Our target is a DUF2281 domain-containing protein from bacteria, and our binder is an 86-residue minibinder.

Target sequence: MPDTEEVLRKIFHQLPETQQQTLLDYAEFLSQRYATEAVPVAEYPLDISRPQEESVVKAVRRLSKKYPMLDSKKLFEKTSSFMMRNLIHGEESASLIDEMEVFFEEHYQAYRSERSKD

Starting binder sequence: DSKLKKELKEAEKEFEKEKKKIKKESKGLSEDEKNKKIGKLILKFIDKLIDIFKKYEDSNPSLKDTIEDYQEPKDEQGKKFSKDNN

The predicted pose of the binder on its target:
Amino acid sequence: MPDTEEVLRKIFHQLPETQQQTLLDYAEFLSQRYATEAVPVAEYPLDISRPQEESVVKAVRRLSKKYPMLDSKKLFEKTSSFMMRNLIHGEESASLIDEMEVFFEEHYQAYRSERSKD
Amino acid sequence: DSKLKKELKEAEKEFEKEKKKIKKESKGLSEDEKNKKIGKLILKFIDKLIDIFKKYEDSNPSLKDTIEDYQEPKDEQGKKFSKDNN
Repeated sequence: MPDTEEVLRKIFHQLPETQQQTLLDYAEFLSQRYATEAVPVAEYPLDISRPQEESVVKAVRRLSKKYPMLDSKKLFEKTSSFMMRNLIHGEESASLIDEMEVFFEEHYQAYRSERSKD
Repeated sequence: DSKLKKELKEAEKEFEKEKKKIKKESKGLSEDEKNKKIGKLILKFIDKLIDIFKKYEDSNPSLKDTIEDYQEPKDEQGKKFSKDNN
């Protein structure tokens, strides 16, 4: 039995562009109404283990998943700099990943501190 | 390879120059708008790095893995910044 997402995807692709936009607009309306009631952001870092070997790029992805409460758009400039230090300047991956873990944890602690302020 | 390293550092220099320009010109914009502008610049910079790596790939076979590593994160970040255009 096809799941609801697969059925919706097939219907969407069969529609002309104007009707695809209409469907998207309605989905956005429903999302605005229900998303604020249904899906809380995790309050604590997820239990995601650091692999024994890992590229800097993969570490950025892992740490972003581990800290979903942190806005990855705000962190992108800094995480890109870690990637460039490895890629362009040849700094060792494990050392850079150690620094990145500290960076994410510090931002998490700042996130926690801001939420406890009143 | 000294030619590769030189091209990478020149690309980085231009990126940092453009980043400083954006930060100056976006004073007064929200943090989200600044992050969007900087993020798009970073994605453009990664595209340039990939092009440079492809140019030297024949003489540096290990770059194949590097190119693959950077294509996937670029695609993921592009999705995040593209959604904000609408």

Every structure and every binding effect described here is a computed prediction, and nothing has been measured.

The starting design is our first parent, and the first variant makes one change, L49F, in the binder's second helix. It is predicted to impair binding severely, so the parent stays. In the parent, Leu49 packs against Met84 and Ile88 of the target, a greasy patch that suits a branched aliphatic side chain. With Phe49 the model no longer settles on a reliable pose, so we can't read the new contacts. Phe is just as hydrophobic as Leu but larger, so the trouble may be one of size rather than polarity.

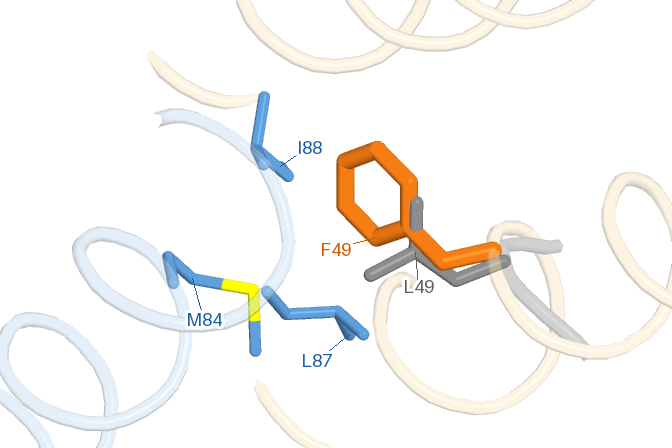
Phe49 (orange) over the old Leu49 (gray), laid onto the parent's pose, with target residues Met84, Leu87 and Ile88 in blue. Each close-up shows one of several predicted models, with close polar atoms joined by dashes; the text counts only contacts that most of the models share.

The next variant carries two changes in the binder's first helix, K9L/I22L. Predicted affinity increases, and this double variant becomes the new parent. Lys9 sits at the edge of the interface, only grazing the target's Ile88 and His89, and Leu9 makes the same light contact. Residue 22 has no steady contact with the target before or after. What does appear is a hydrogen bond from the side chain of the binder's Lys5 to the backbone of Ile88. Leu is a more natural neighbor for Ile88 than a charged Lys, which may help, but the two changes arrive together and we can't divide the credit.

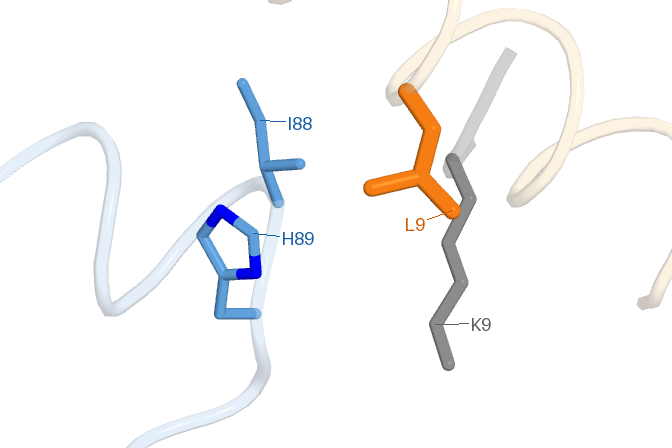
K9L at the edge of the interface, with target residues Ile88 and His89.

Now I42E/D69E, one change in helix 2 and one in helix 3. Binding is predicted to be impaired, and by a large margin; we keep the K9L/I22L parent. Ile42 packs on the target's Phe76, Glu77 and Ser80. Asp69 works differently: it hydrogen-bonds to Ser55, packs on Val57 and forms a salt bridge with Lys58. The variant gives no dependable pose, so the fate of these contacts is unknown. One plausible cost is a negative charge at position 42, close to the target's own Glu77. D69E keeps its charge but lengthens the side chain, and its share of the damage can't be separated.

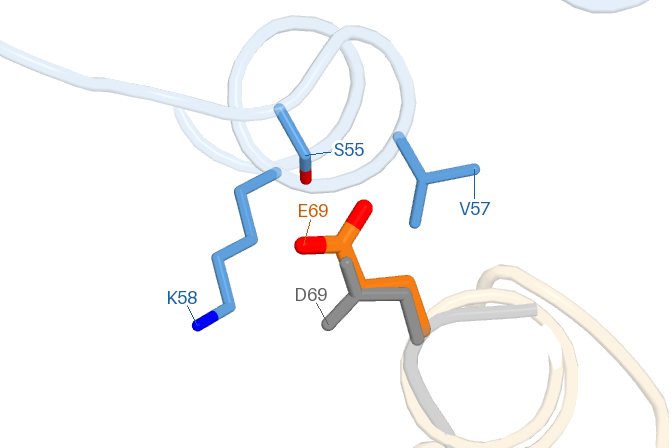
D69E laid onto the parent's pose, with target residues Ser55, Val57 and Lys58.

Staying in helix 3, we look at Y70R/F81D. This pair is also predicted to impair binding strongly, and the parent is unchanged. Tyr70 packs on the target's Val57, Met83 and Leu87, while Phe81 lies against Lys73 and Phe76. Both aromatic side chains are replaced by charged ones, and the model can't place the result with confidence. The likely problem is charge put where the target offers mostly hydrophobic surface, though which of the two hurts more is an open question.

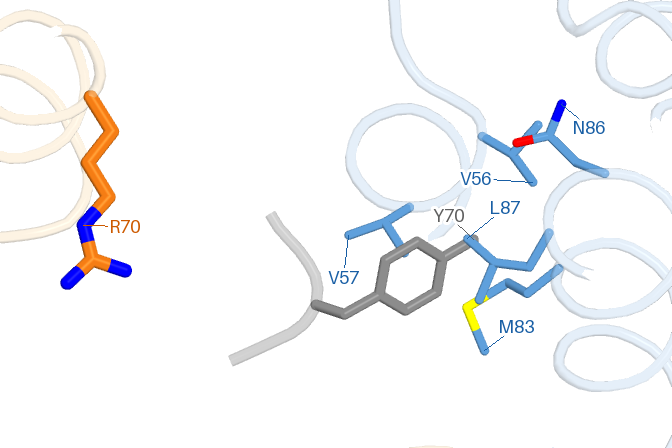
Y70R laid onto the parent's pose, among target residues that include Val57, Met83 and Leu87.

The next variant pairs D69N with K79F, both in helix 3. Predicted affinity decreases sharply, so neither change is carried forward. Asn69 still packs on Val57, but the hydrogen bond to Ser55 and the salt bridge with Lys58 are gone. Asn has no charge to offer a lysine, which is one reasonable explanation. Meanwhile residue 79, which has no steady partner as Lys, now packs as Phe on the target's Lys73 and Phe76. The binder also adopts a different pose, so the new aromatic contact comes with a rearranged interface, and the two changes can't be judged separately.

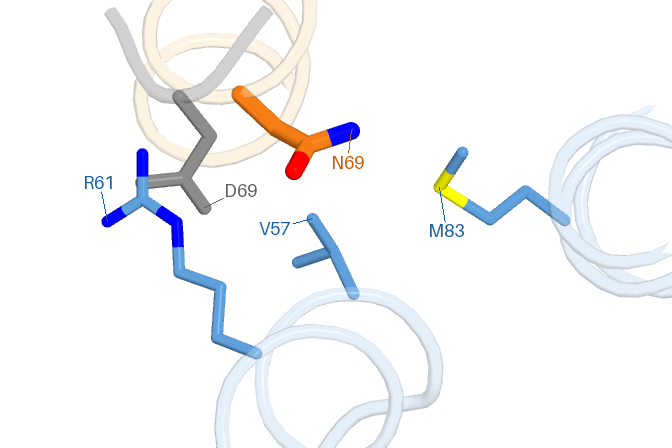
D69N, with the old binder laid onto the new pose, near target residues Val57, Arg61 and Met83.

Next comes L8Y/Y70L, which touches helix 1 and helix 3 at once. The prediction is a large loss of binding, and the parent holds its place. Leu8 packs on Ile88 at one side of the interface; Tyr70 covers Val57, Met83 and Leu87 at another. The swap leaves a bulkier, more polar residue at 8 and a smaller aliphatic one at 70. No trustworthy pose emerges, so a poorer fit in size is only a guess, and either change could be responsible.

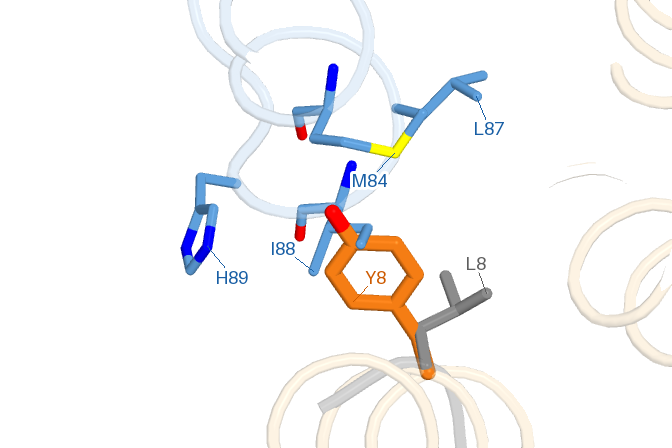
L8Y laid onto the parent's pose, with target residues Met84, Leu87, Ile88 and His89.

A single change in helix 2 follows: K36N. Predicted affinity is essentially unchanged, so the variant doesn't replace the parent. Lys36 only brushes the target's Lys73, and two positive charges have little to gain from each other. Asn36 forms a hydrogen bond with Lys73, and elsewhere the side chain of the binder's Tyr70 picks up one to the backbone of Met83. On paper that looks like progress. The prediction gives no credit for it, perhaps because a polar contact at this site adds little overall.

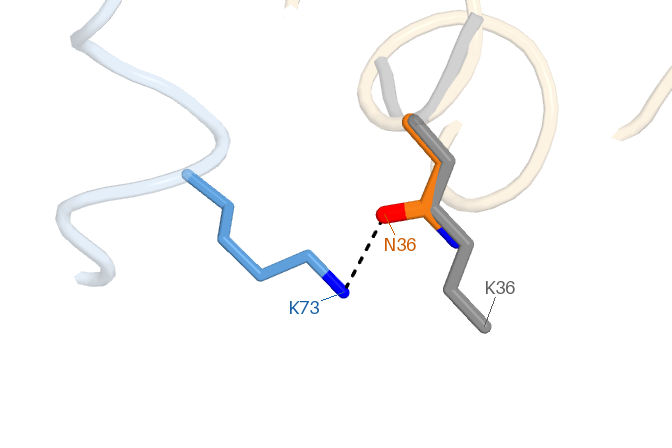
K36N beside the target's Lys73.

We return to position 42 with I42Q alone. It is predicted to impair binding by a wide margin, and Ile42 remains in the parent. This time the pose can be read. Gln42 still packs on Phe76 and Glu77 but loses Ser80, and the binder's Phe81 trades its contact with Lys73 for one with Val60. Those shifts look modest beside the size of the predicted loss. Gln is similar in length to Ile's reach but polar, so the likely cost is setting a polar group against the hydrophobic face of Phe76.

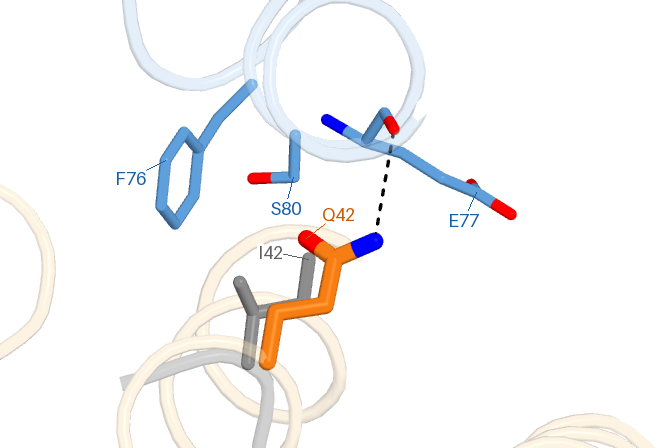
I42Q facing target residues Phe76, Glu77 and Ser80.

One helical turn earlier in helix 2 is Ile38, and the next variant is I38N/K83Y. Binding is predicted to suffer badly, and the parent carries on as before. Ile38 packs on the target's Glu77. Lys83, in the loop near the binder's C-terminal end, has no steady target contact. With both replaced, the model finds no pose it can support. Losing a hydrophobic side chain at 38 may matter, but Tyr83 comes along with it, so the blame can't be assigned.

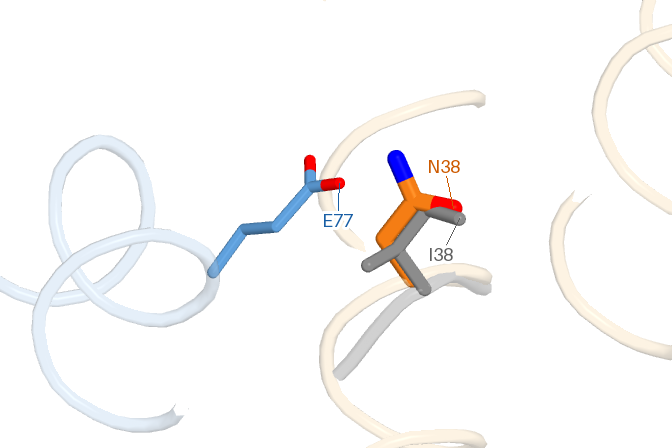
I38N laid onto the parent's pose, with the target's Glu77.

E12M/Y70F makes one change in helix 1 and one in helix 3. Predicted affinity falls steeply, and the parent keeps both original residues. Glu12 packs on Ile88 and His89 and also hydrogen-bonds to His89. Met can cover a hydrophobic surface but can't supply that polar partnership. Y70F looks gentle, since it removes only the hydroxyl group and keeps the ring. Again the pose is unreliable, so the lost polar groups are suspects rather than proven causes.

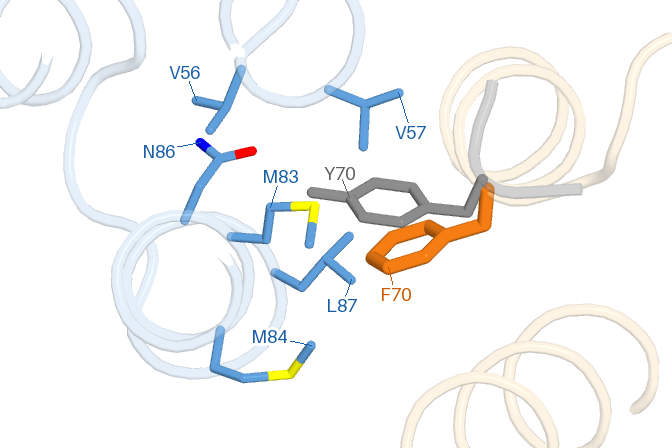
Y70F laid onto the parent's pose, among target residues that include Val57, Met83 and Leu87.

Glu12 changes again in E12M/L43Q, this time alongside a helix 2 residue. The variant is predicted to impair binding greatly, and we stay with the parent. Met12 now packs on Met84 instead of Ile88 and His89. Leu43, which packs on Phe76 in the parent, becomes a Gln with no steady contact. The whole pose shifts: the binder's Phe15 gains Phe76, while the Lys23–Glu77 and Asp32–Lys73 salt bridges disappear, as does Ile38's packing on Glu77. Polar Gln is probably a poor match for Phe76, but with so much moving, neither change can be singled out.

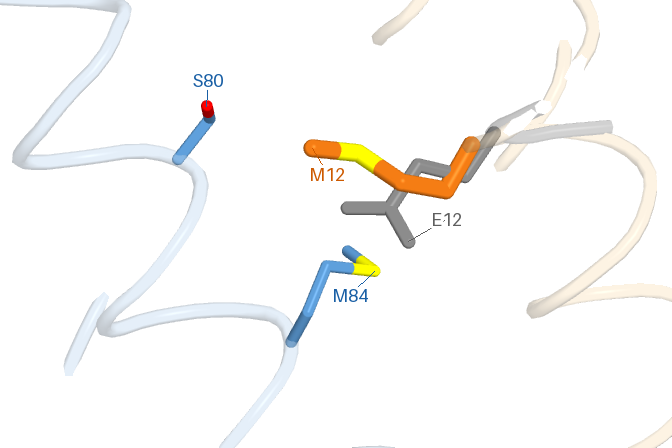
E12M, with the old binder laid onto the new pose, near target residues Ser80 and Met84.

Near the start of helix 3 we try E72P/P73V. Predicted affinity stays about level, and the parent is kept. Glu72 forms a salt bridge with the target's Arg61; Pro72 can only pack against it. Pro73 packs on Val57, whereas Val73 lightly touches Val57, Phe76 and Met83. Losing a salt bridge without a predicted penalty is notable, but the neighboring change could be masking a cost.

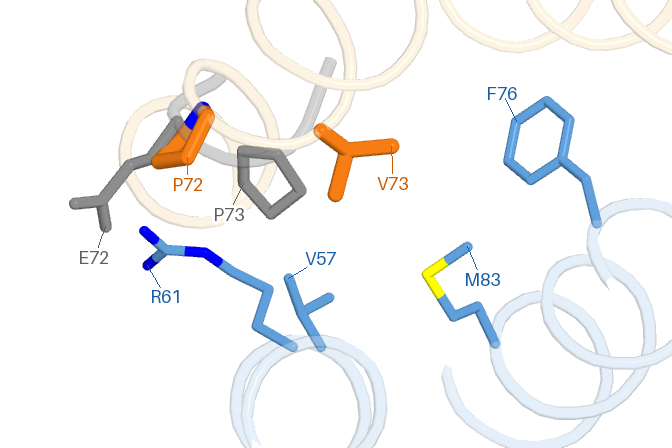
E72P and P73V, with target residues Val57, Arg61, Phe76 and Met83.

Further along the same helix is Q77R. The prediction shows no meaningful difference in binding, so Gln77 stays. Gln77 packs on Phe76, and Arg77 finds no steady partner. Contacts also vanish elsewhere: Ile38 leaves Glu77, and Phe81 leaves both Lys73 and Phe76. Those losses would lead us to expect a weaker result, and the contacts don't explain why the prediction holds steady.

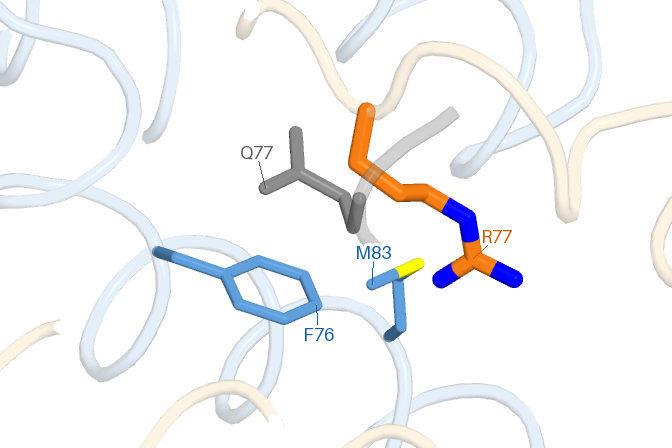
Q77R, with target residues Phe76 and Met83.

K79R is next, a conservative change at a helix 3 position that has no steady target contact. Predicted affinity barely moves, and the parent remains. Arg79 is as unattached as Lys79 was, and both are positively charged, so a flat result is unsurprising. The salt bridge between the binder's Asp32 and the target's Lys73 does drop out, which suggests that this ion pair isn't a major support for the predicted binding.

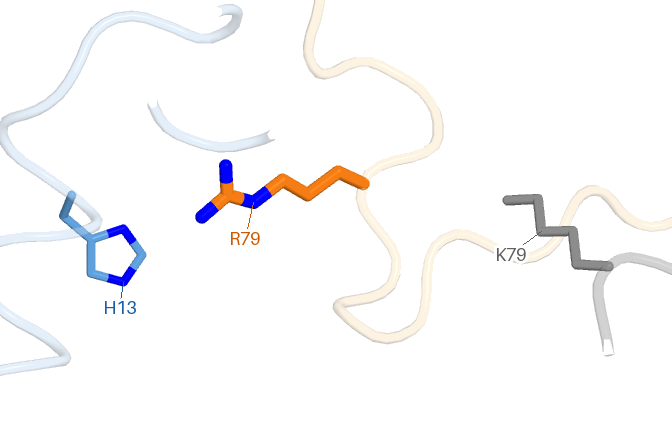
K79R, with the old binder laid onto the new pose, near the target's His13.

The next variant is L8Y/L49M, two changes on the side of the interface that faces Ile88. It is predicted to be much the weaker binder, and both leucines are retained. Leu8 packs on Ile88, and Leu49 packs on Met84 and Ile88. Met49 is still hydrophobic, while Tyr8 brings a larger ring and a hydroxyl group. The pose can't be trusted, so we can say only that the pair fails together; a mismatch in shape or size is possible.

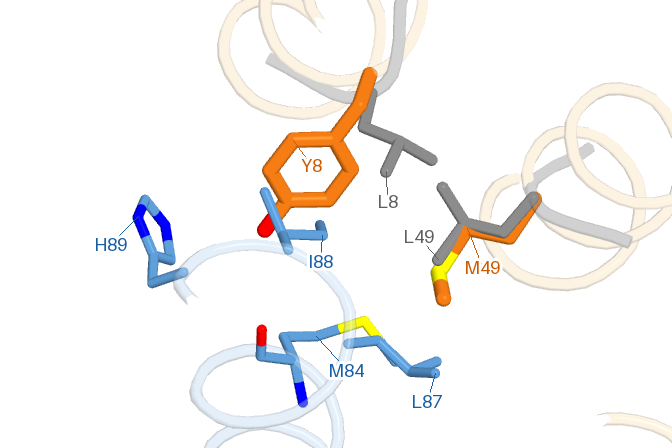
L8Y and L49M laid onto the parent's pose, with target residues Met84, Leu87, Ile88 and His89.

At the far end of helix 2 we change one aromatic residue for another, F53W. It is predicted to impair binding, clearly though less drastically than many changes so far, and Phe53 stays in the parent. Phe53 packs on the target's Leu87, and so does Trp53. The listed contacts therefore don't account for the loss. Trp is larger than Phe, so a tighter fit is one possible cause.

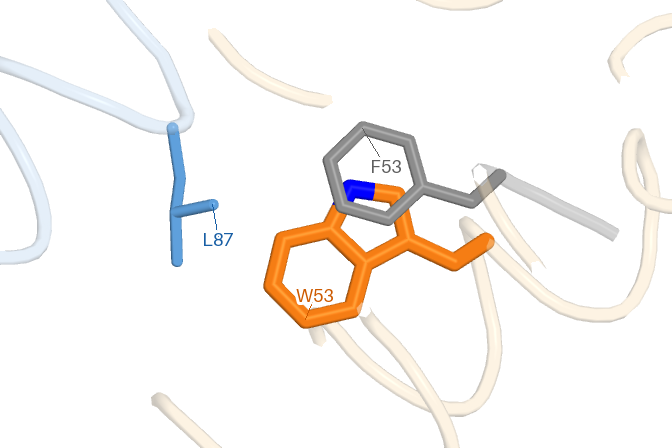
F53W against the target's Leu87.

K80D reverses a charge in helix 3. Predicted affinity is nearly the same, and the parent goes forward unaltered. Lys80 hydrogen-bonds to the target's Ser72, and Asp80 has no steady partner. A single polar contact at the rim may contribute little, which would fit the flat outcome.

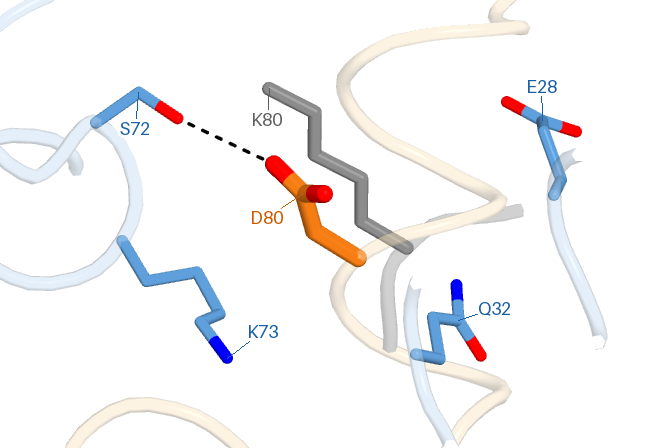
K80D, with target residues Glu28, Gln32, Ser72 and Lys73.

Position 73 comes up once more, now by itself, with P73L. This variant is predicted to improve binding, and it becomes the parent. Pro73 packs on Val57 alone; Leu73 reaches Val57, Arg61 and Met83. Around it, the binder's Lys19 packs on Glu77, Ile46 on Phe76 and Tyr70 on Met84. There are losses too: the Asp32–Lys73 salt bridge, Leu49's contact with Ile88 and Tyr70's with Leu87. The simplest inference is that a larger, flexible hydrophobic side chain covers more of this greasy surface than Pro does.

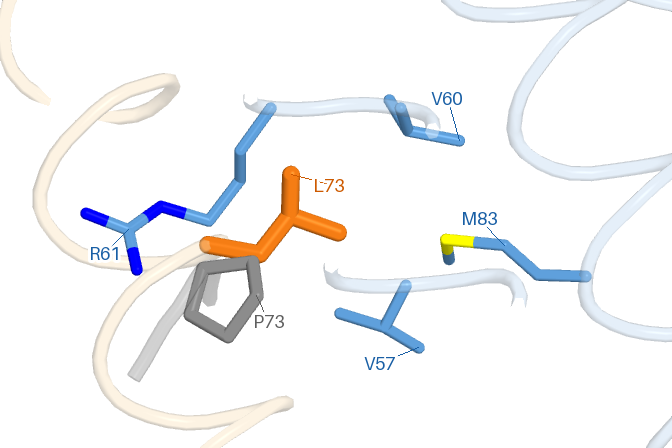
P73L, with target residues Val57, Val60, Arg61 and Met83.

That is the last variant, and its design is the overall best: the starting binder plus K9L, I22L and P73L. Its predicted affinity is far higher than the start's, and its modelled interface is confident.

Best binder sequence: DSKLKKELLEAEKEFEKEKKKLKKESKGLSEDEKNKKIGKLILKFIDKLIDIFKKYEDSNPSLKDTIEDYQELKDEQGKKFSKDNN

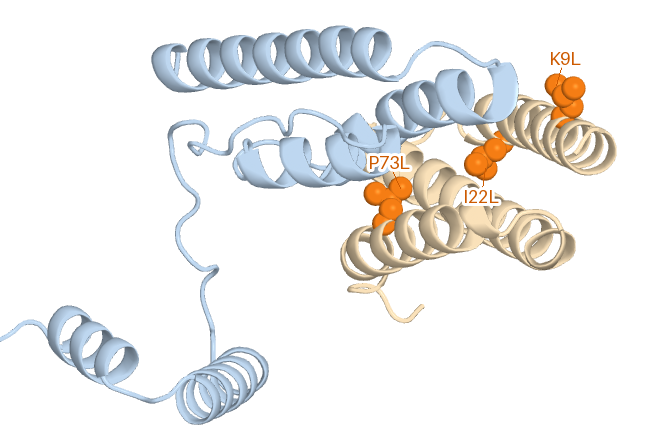
The whole final complex, with the target in pale blue, the binder in pale orange, and the side chains that differ from the start shown as orange spheres.

So what does this target want from a binder? The predictions favor a hydrophobic core set against Val57, Phe76, Met83, Met84, Leu87 and Ile88, with well-placed charges around it.

In helix 2, position 42 gives the clearest lesson: keep Ile, because Gln alone is predicted to be very costly. Position 49 favors Leu; Phe alone fails badly, and Met fails in company with L8Y. Position 53 favors Phe over Trp. Ile38 and Leu43 look worth keeping as hydrophobic residues, though their polar replacements were tried only in pairs.

In helix 3, position 73 favors Leu, which spreads across Val57, Arg61 and Met83. Tyr70 is best left alone: Arg, Leu and Phe all accompany large predicted losses, but always with a second change. Asp69 pairs with Ser55 and Lys58, and both Glu and Asn appear only in failing pairs. Phe81 also looks valuable, with the same caution.

In helix 1, Leu8 and Glu12 meet Ile88 and His89. Tyr at 8 and Met at 12 each fail twice, never alone. Leu9 belongs to a favorable pair, but its own contribution is unknown.

The rim is more forgiving. K36N, Q77R, K79R and K80D each leave predicted affinity about level, so an added or lost polar contact there is a weak guide. The predictions favor spending effort on hydrophobic fit first, avoiding polar side chains against Phe76, and being wary of extra bulk at positions 49 and 53.